# A nanobody against a bacterial DUF4429 domain-containing protein

The binder covers a surface where helices, strands and loops of the target meet, mixing nonpolar side chains with polar and charged ones. The target is a bacterial DUF4429 domain-containing protein, and the binder is a nanobody with variable loops CDR1, CDR2 and CDR3. All structures here are computed, so every effect on binding is a prediction rather than a measurement.

Target sequence: MKDIPVKILKGIGATLEVYKDRIVIKRNLIAKLLEGFRGDKSMPLAKITSVQFQKANPLMSGYLQFSVSGGNESTGGIIDASKDENSILFSSDQNASAEEINSLVKSRI

Starting nanobody: QVQLQESGGGLVQAGGSLRLSCAASGRTSGITHMAWFRQTPGKEREFVAAIKLSSGSTLYADSVKGRLTISRGNAKNTVSLQMNVLKPDDTAVYYCAALVTIGGRLQFYWGQGTQVTVSS

Predicted structure:
Amino acid sequence: MKDIPVKILKGIGATLEVYKDRIVIKRNLIAKLLEGFRGDKSMPLAKITSVQFQKANPLMSGYLQFSVSGGNESTGGIIDASKDENSILFSSDQNASAEEINSLVKSRI
Amino acid sequence: QVQLQESGGGLVQAGGSLRLSCAASGRTSGITHMAWFRQTPGKEREFVAAIKLSSGSTLYADSVKGRLTISRGNAKNTVSLQMNVLKPDDTAVYYCAALVTIGGRLQFYWGQGTQVTVSS
């Protein structure tokens, strides 16, 4: 049986795929830009403890950021770019799609 | 806050050249990279080129490699995009972006965009 995502958000430099049991962030551009980031990140929904959602506007990207149990939230350190592995950026024309994903994931945690 | 101002867009014949410029102002000390993206109606913003301000290291989308060149300008936090051998497919709004890391979260700040139109 082929596993297919329930929702997809093709954000800025990365793609978020939501499956019924996990989320996957595929990061090609962001990894190349920031040196040391890895590509894909998979997070089981059962391990996600919260979702932070900020709408985009024309001048500033919005974001979805996922907190995981035993994982790192942002702490303000210099290596904090690695914590963006749990987040995705999007533009203002994608606010509705991002809001749907925020609601979906929040309903499952 | 970071403010970005693009300039240099316009109408050009296929095979022609344009040079786009972008200057960042405001709280610029946290900017690590500057980049160009482009967008046509109904599509997502497409990455074009980026430059790391500290080293000058560059990254290009495959579709523009060899024709478009990003470089740092003479003024601090200024970049340009030299666009050569332009094709109708290069027609788009070009957005300057600045990448800032805040509290472990990447943030893109965007300019208003500048239209580039390439006619055949």
């Amino acid at each position: 049986m082929k596993d297919i995502p329930v929702k997809i958000l093709k954000g800025i430099g990365a793609t978020l795929e939501v499956y019924k049991d996990r989320i996957v962030i595929k990061r090609n551009l962001i990894a190349k830009l920031l040196e040391g980031f890895r590509g894909d990140k998979s997070m089981p929904l059962a391990k996600i403890t919260s979702v932070q959602f900020q709408k985009a506007n024309p001048l500033m990207s919005g974001y979805l950021q996922f907190s995981v149990s035993g994982g790192n939230e942002s702490t303000g350190g210099i290596i904090d770019a690695s914590k963006d592995e749990n987040s995705i950026l999007f533009s203002s024309d994608q606010n509705a799609s991002a809001e749907e994903i925020n609601s979906l994931v929040k309903s499952r945690i | 806050q970071v403010q970005l101002q693009e300039s240099g867009g316009g109408l050009v014949q296929a095979g022609g050249s344009l040079r786009l410029s972008c200057a960042a102002s405001g709280r610029t000390s946290g900017i690590t990279h500057m980049a160009w993206f482009r967008q046509t109606p109904g599509k997502e913003r497409e990455f074009v080129a980026a430059i790391k301000l500290s080293s000058g290291s560059t990254l290009y989308a495959d579709s523009v490699k060899g024709r478009l060149t990003i470089s740092r300008g003479n003024a601090k936090n200024t970049v340009s995009l030299q666009m050569n051998v332009l094709k109708p497919d290069d027609t788009a709004v070009y957005y300057c972006a600045a990448l800032v890391t805040i509290g472990g979260r990447l943030q893109f700040y965007w300019g208003q965009g500048t239209q580039v139109t390439v006619s055949s």

Numbering runs sequentially along each chain and follows no antibody scheme. Mutations are always in the binder, and each trial is made on, and compared with, the best design so far.

## CDR3 and the target's loops

Trial 1 puts tryptophan in place of Gln107, which touches target Met60 and Ser61, and leucine in place of Phe108, which rests against target Ile12, Ile30 and Leu89. How would you characterise the impact on the modelled bound state?

Prediction: It is greatly destabilised, and no reliable complex emerges. Added bulk at 107 or the missing ring at 108 could be responsible.

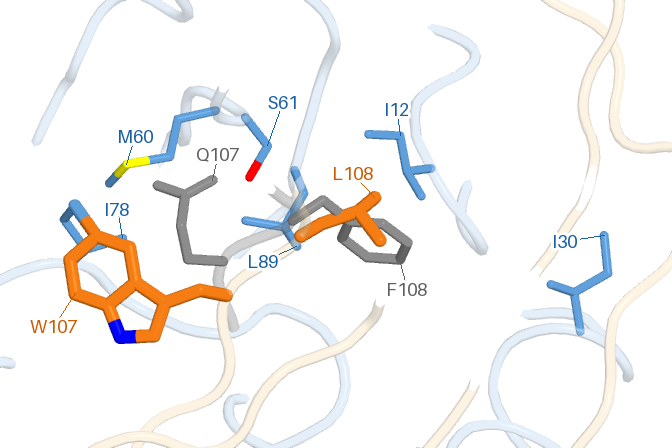
Leucine at 108 and tryptophan at 107 near target Ile12, Ile30 and Met60, with old side chains gray, new ones orange and target residues blue. Here and below, any dashes link polar atoms that lie close in one sampled model; the text follows the consensus of the predictions, so the two can differ.

Trial 2 puts arginine in place of Thr101, which grazes target Ala81, and valine in place of Gln107, which hydrogen-bonds to the backbone of target Ser61. Is predicted binding preserved?

Prediction: Preserved and improved, so both mutations are kept. Arg101 forms a salt bridge with target Asp84, while Val107 gives up the hydrogen bond but still touches target Met60. Either charge pairing or compact nonpolar packing may help.

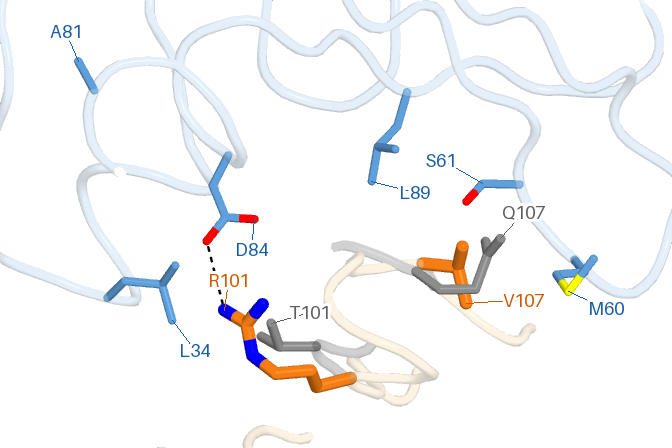
Valine at 107 and arginine at 101 with target Met60, Ser61 and Asp84.

## CDR1, CDR3 and the target's helices

Trial 3 puts glycine in place of both His33, which contacts target Leu33, and Arg101, the partner of target Asp84. It also puts asparagine in place of Leu106, which lies against target Leu34 and Asp84, and methionine in place of Tyr109, which touches target Met60. How does the predicted affinity compare?

Prediction: It outperforms the best design so far and replaces it. The binder shifts position, Asn106 hydrogen-bonds to target Glu35 and Asp84, and Met109 retains target Met60. The salt bridge seems dispensable, perhaps because asparagine now engages that acid.

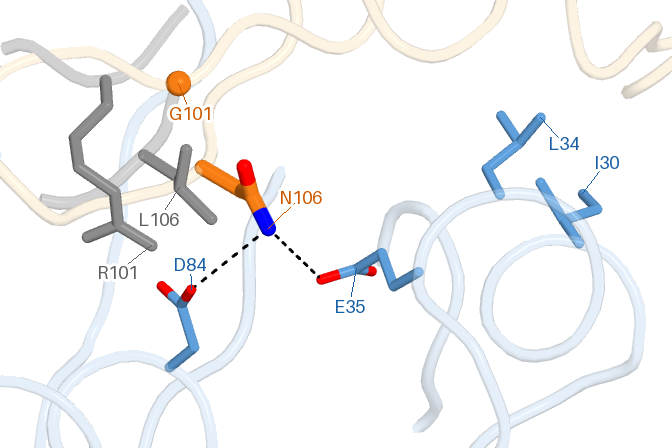
Asparagine at 106 and glycine at 101 with target Leu34, Glu35 and Asp84.

Trial 4 puts histidine in place of Gly33, which only brushes target Leu34, and tyrosine in place of Ile102, which has no stable contact. Is this variant expected to bind worse?

Prediction: No, better, and both mutations carry forward. His33 regains its hydrogen bond to the backbone of target Leu33, and Tyr102 reaches target Met60 and Tyr63. Both plausibly fill unused space.

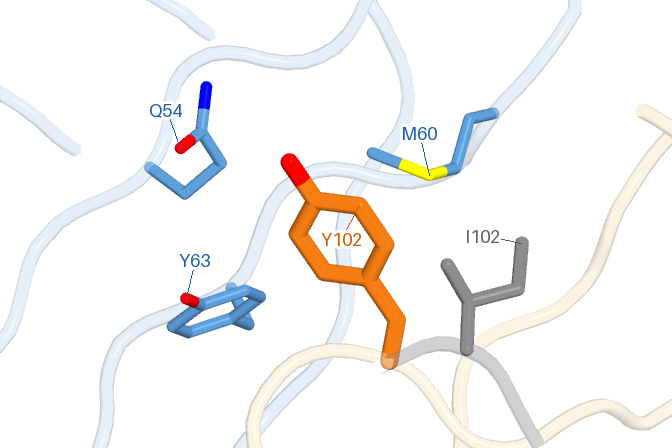
Tyrosine at 102 near target Met60 and Tyr63, with the old binder laid onto the new pose.

Trial 5 puts arginine in place of Tyr102, which lies on target Met60 and Tyr63, and tyrosine in place of Phe108, which sits among target Ile12, Leu29, Ile30 and Leu89. With only these differences, would predicted binding stay the same?

Prediction: No, it would drop sharply, leaving no dependable model of the complex. A charge or a hydroxyl may be costly in such nonpolar surroundings.

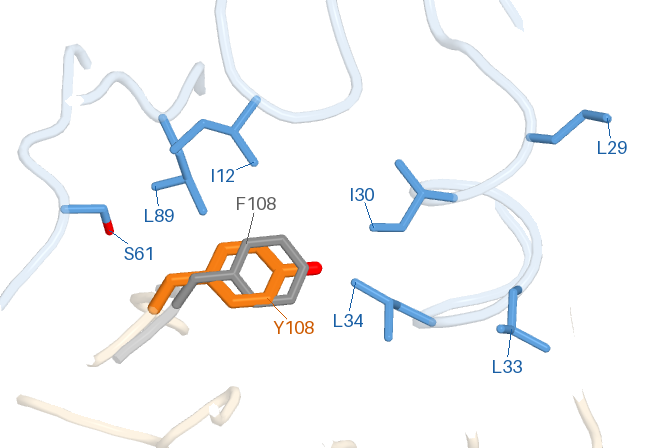
Tyrosine at 108 among target Ile12, Leu29, Ile30 and Leu89.

## CDR2 and CDR3

Trial 6 puts tyrosine in place of Ala50, which touches target Leu33, and glutamate in place of Gly104, which skims target Asp80 and Lys83. Does this improve or worsen predicted binding?

Prediction: It worsens it greatly, although Tyr50 reaches target Ile30 and Glu104 pairs with target Lys83. Binder His33 and Leu99 lose packing on target Leu33 and Ile30 respectively, so the ring may crowd its neighbours.

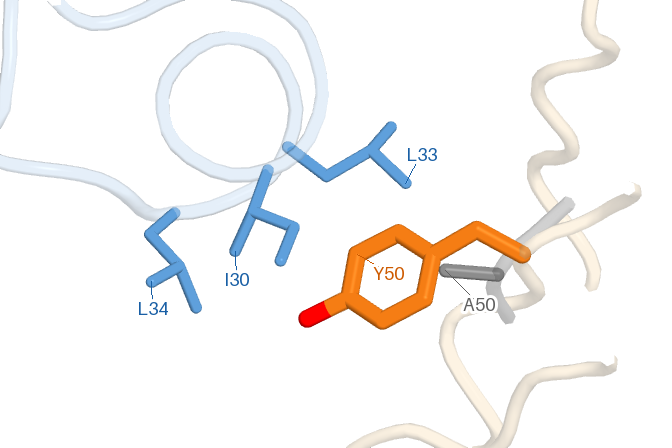
Tyrosine at 50 beside target Ile30, Leu33 and Leu34.

Trial 7 puts glutamine in place of both binder Leu59, which touches target Lys32 and Leu33, and Arg105, which hydrogen-bonds to target Gln52, Tyr63 and Gln65. What is the impact on the modelled bound state?

Prediction: It is essentially unaltered, and neither mutation is kept. Gln59 retains the packing and hydrogen-bonds to target Lys32. Gln105 rests on target Tyr63 and bonds to target Gln65 and Ser87, apparently an even exchange.

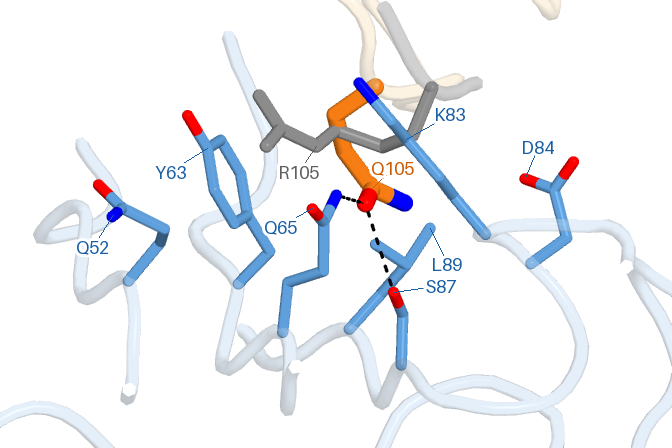
Glutamine at 105 with target Gln52, Tyr63, Gln65 and Ser87.

Trial 8 puts proline in place of Asn106, which bonds to target Asp84 through both backbone and side chain, and glycine in place of Val107, which touches target Met60. Does the variant preserve predicted binding?

Prediction: No, it is much reduced. Pro106 packs against target Ile30, Ile79 and Asp84 but cannot donate hydrogen bonds, and Gly107 loses target Met60. Either loss could loosen the loop.

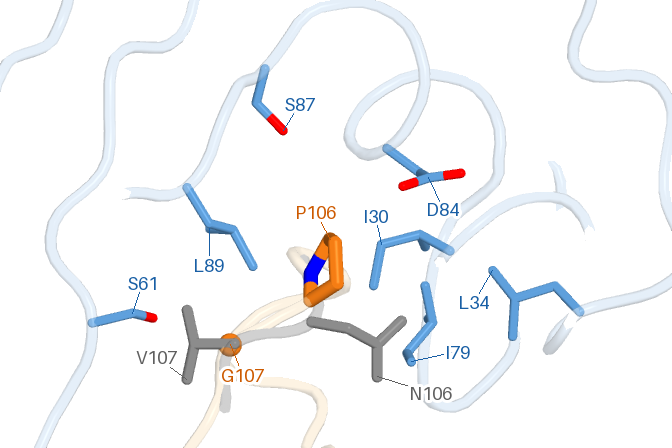
Proline at 106 and glycine at 107 near target Ile30, Ser61, Ile79 and Asp84.

Trial 9 puts valine in place of Ala50, next to target Leu33, and leucine in place of Gly103, which has no lasting contact. How does its predicted affinity compare with the best design so far?

Prediction: It comes out ahead, and both mutations stay. Val50 still touches target Leu33, perhaps more snugly, while Leu103 only grazes target Tyr63 and Lys83. The contacts do not clearly explain the gain.

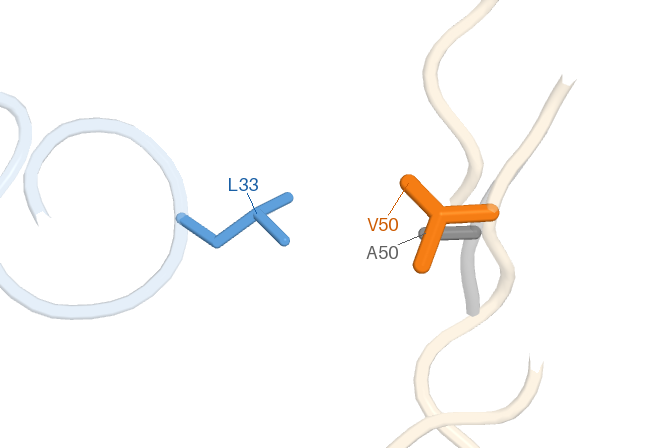
Valine at 50 beside target Leu33.

## The target's Ile30, Met60 and Tyr63

Trial 10 puts isoleucine in place of Leu99, which touches target Ile30, and valine in place of Asn106, the partner of target Asp84. It also puts leucine in place of both Tyr102, on target Met60 and Tyr63, and Phe108, on target Ile12 and Ile30. Is binding expected to be worse?

Prediction: Yes, far worse, with no trustworthy bound arrangement. Nonpolar character alone seems unable to replace the rings and the polar side chain.

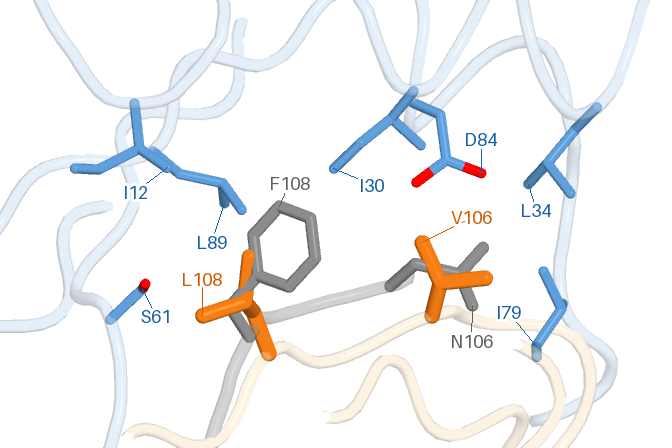
Leucine at 108 and valine at 106 near target Ile12, Ile30 and Asp84, with the variant laid onto the earlier design's pose.

Trial 11 puts threonine in place of Val50, against target Leu33, and methionine in place of Tyr102, against target Met60 and Tyr63. If nothing else changed, would predicted binding remain the same?

Prediction: No, it would decrease. Thr50 keeps its contact but is more polar, and Met102 finds no steady partner. A flat ring probably suits this patch better than a flexible chain.

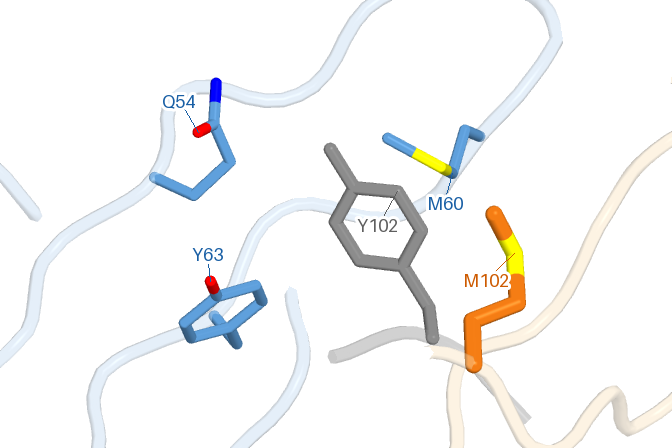
Methionine at 102 near target Gln54, Met60 and Tyr63.

Trial 12 puts leucine in place of Gly101, which brushes target Ile79, and glutamine in place of Arg105, bonded to target Gln52, Tyr63 and Gln65. Can you tell whether predicted binding improves or worsens?

Prediction: Neither; it looks neutral, and the mutations are set aside. Leu101 makes no consistent contact, while Gln105 again bonds to target Gln65 and Ser87. Position 105 appears not to require a charge.

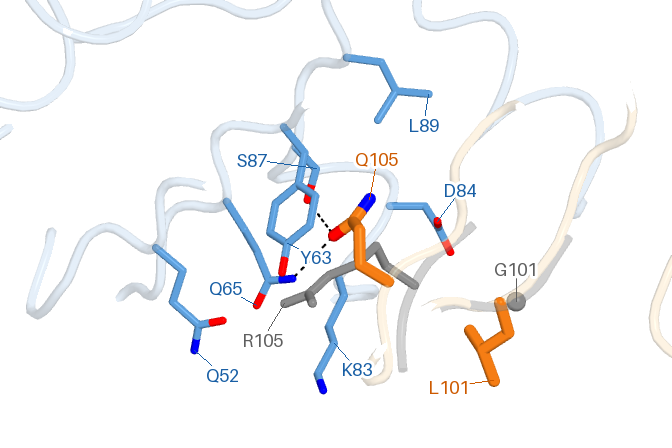
Glutamine at 105 and leucine at 101 with target Tyr63, Gln65 and Ser87.

Trial 13 puts tyrosine in place of Arg105, which lies across target Tyr63, and proline in place of Met109, which touches target Leu59 and Met60. How is the modelled bound state affected?

Prediction: It is strongly destabilised, and no convincing complex forms. Proline may distort the backbone between binder Phe108 and Trp110, which both hydrogen-bond to the target, or tyrosine may fit poorly.

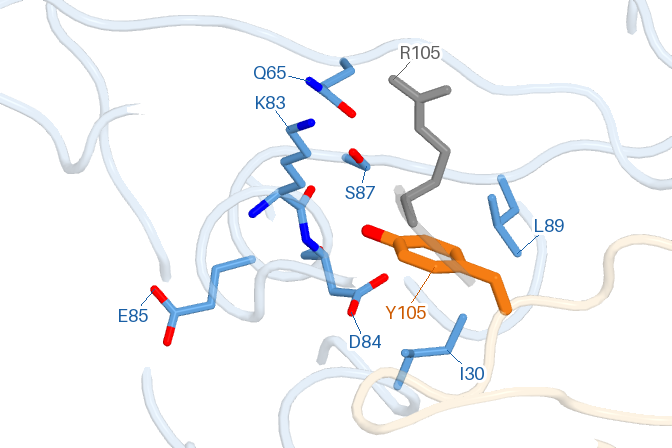
Tyrosine at 105 near target Gln65, Asp84 and Ser87, with the variant laid onto the earlier design's pose.

## The target's Leu33 helix and nearby loops

Trial 14 puts isoleucine in place of both Val50, on target Leu33, and Gly104, whose backbone bonds to target Asp80. It also puts phenylalanine in place of Leu99, on target Ile30, and tyrosine in place of Phe108, on target Ile12 and Ile30. Is predicted binding preserved?

Prediction: No, it falls steeply, and the binder cannot be placed reliably. Every mutation adds bulk, so crowding is plausible.

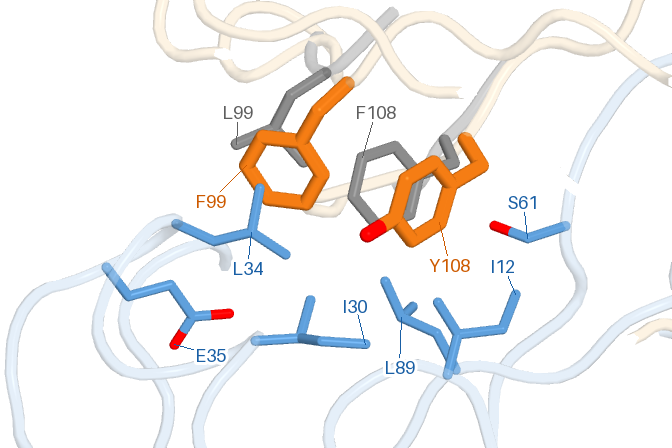
Tyrosine at 108 and phenylalanine at 99 near target Ile12, Ile30 and Leu34.

Trial 15 puts valine in place of binder Leu59, on target Lys32 and Leu33, and glutamate in place of Leu99, on target Ile30. It also puts leucine in place of Asn106, bonded to target Asp84, and phenylalanine in place of Met109, on target Leu59 and Met60. How does the predicted affinity compare?

Prediction: It falls far short of the best design so far, with no credible complex. A charge beside target Ile30 is a likely culprit, since the starting design accommodates leucine at 106 and a ring at 109.

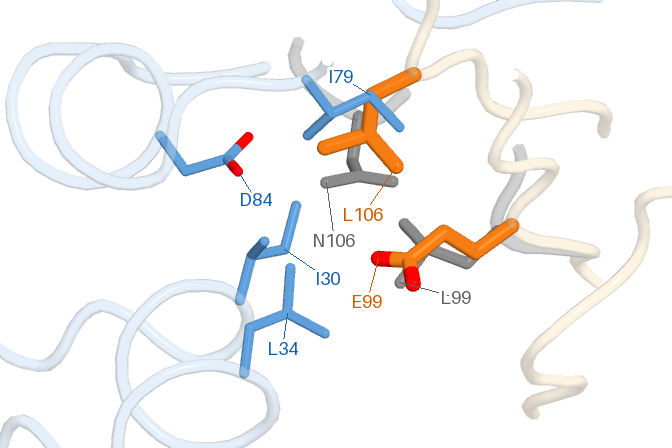
Leucine at 106 and glutamate at 99 near target Ile30, Leu34 and Asp84, with the variant laid onto the earlier design's pose.

Trial 16 puts glycine in place of binder Leu59, which covers target Lys32 and Leu33, and isoleucine in place of Val107, on target Met60. Is this variant expected to bind worse?

Prediction: Yes, much worse. Ile107 keeps target Met60, but Gly59 hardly reaches target Leu33, and binder Leu99 loses target Ile30. Uncovering the helix may be the greater cost.

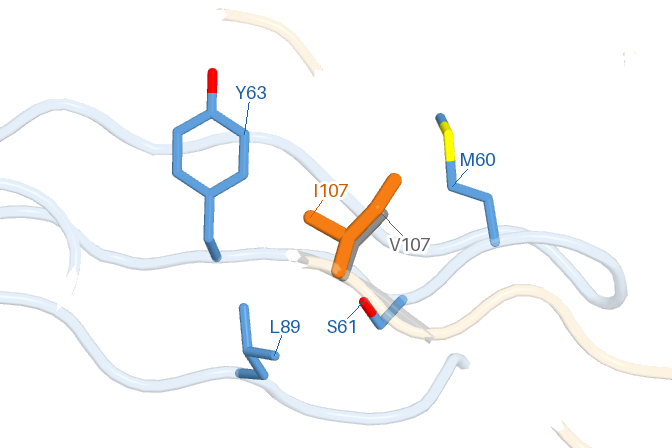
Isoleucine at 107 with target Met60, Ser61 and Tyr63.

Trial 17 puts tryptophan in place of Gly101, which grazes target Ile79, and phenylalanine in place of Leu103, which grazes target Tyr63 and Lys83. It also puts leucine in place of Arg105, bonded to target Gln52, Tyr63 and Gln65, and proline in place of Phe108, whose backbone bonds to target Ser61. Would predicted binding remain the same?

Prediction: No, it would decrease greatly, and no reliable complex appears. Proline removes both the ring and the backbone donor at 108, though the other mutations may contribute.

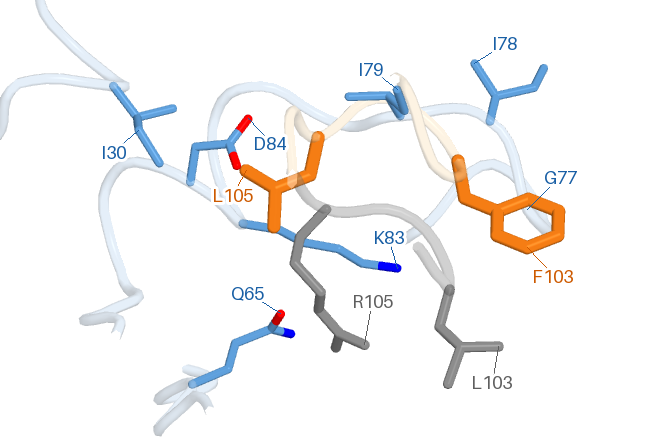
Leucine at 105 and phenylalanine at 103 near target Gln65, Ile79 and Lys83, with the variant laid onto the earlier design's pose.

## The whole interface

The best design overall comes from trial 9. It has a confidently modelled interface and is predicted to bind far better than the start. Its new residues are Val50, Gly101, Tyr102, Leu103, Asn106, Val107 and Met109.

Final nanobody: QVQLQESGGGLVQAGGSLRLSCAASGRTSGITHMAWFRQTPGKEREFVAVIKLSSGSTLYADSVKGRLTISRGNAKNTVSLQMNVLKPDDTAVYYCAALVGYLGRNVFMWGQGTQVTVSS

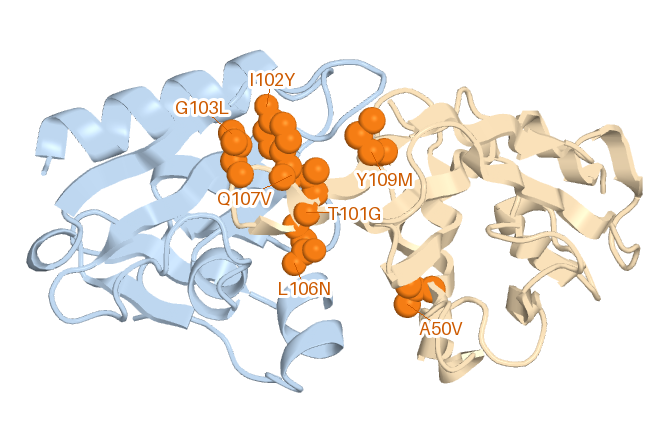
The final complex, with the target pale blue, the binder pale orange and side chains that differ from the start as orange spheres.

Because mutations always come in groups, each positional preference is an inference. The predictions favor nonpolar cover for target Ile12, Leu29, Ile30, Leu59 and Met60, supplied by binder Leu99, Val107, Phe108 and Met109 together with framework Phe37, Phe47 and Trp110. Binder Phe108 and Trp110 also make backbone hydrogen bonds to target Ser61 and Leu59 respectively.

Around this core, the models favor tyrosine at binder position 102 against target Met60 and Tyr63, and asparagine at 106 for target Asp84. Position 105 suits a flexible hydrogen-bond donor such as arginine or glutamine. Target Leu33 is best met by a small nonpolar residue at 50 and a longer one, leucine or glutamine, at 59.

The predictions argue against replacing binder Phe108 or Leu99, placing proline at 106, 108 or 109, adding much bulk at 50, or trimming 59 or 107 to glycine. A new salt bridge appears to be no substitute for well-fitted packing.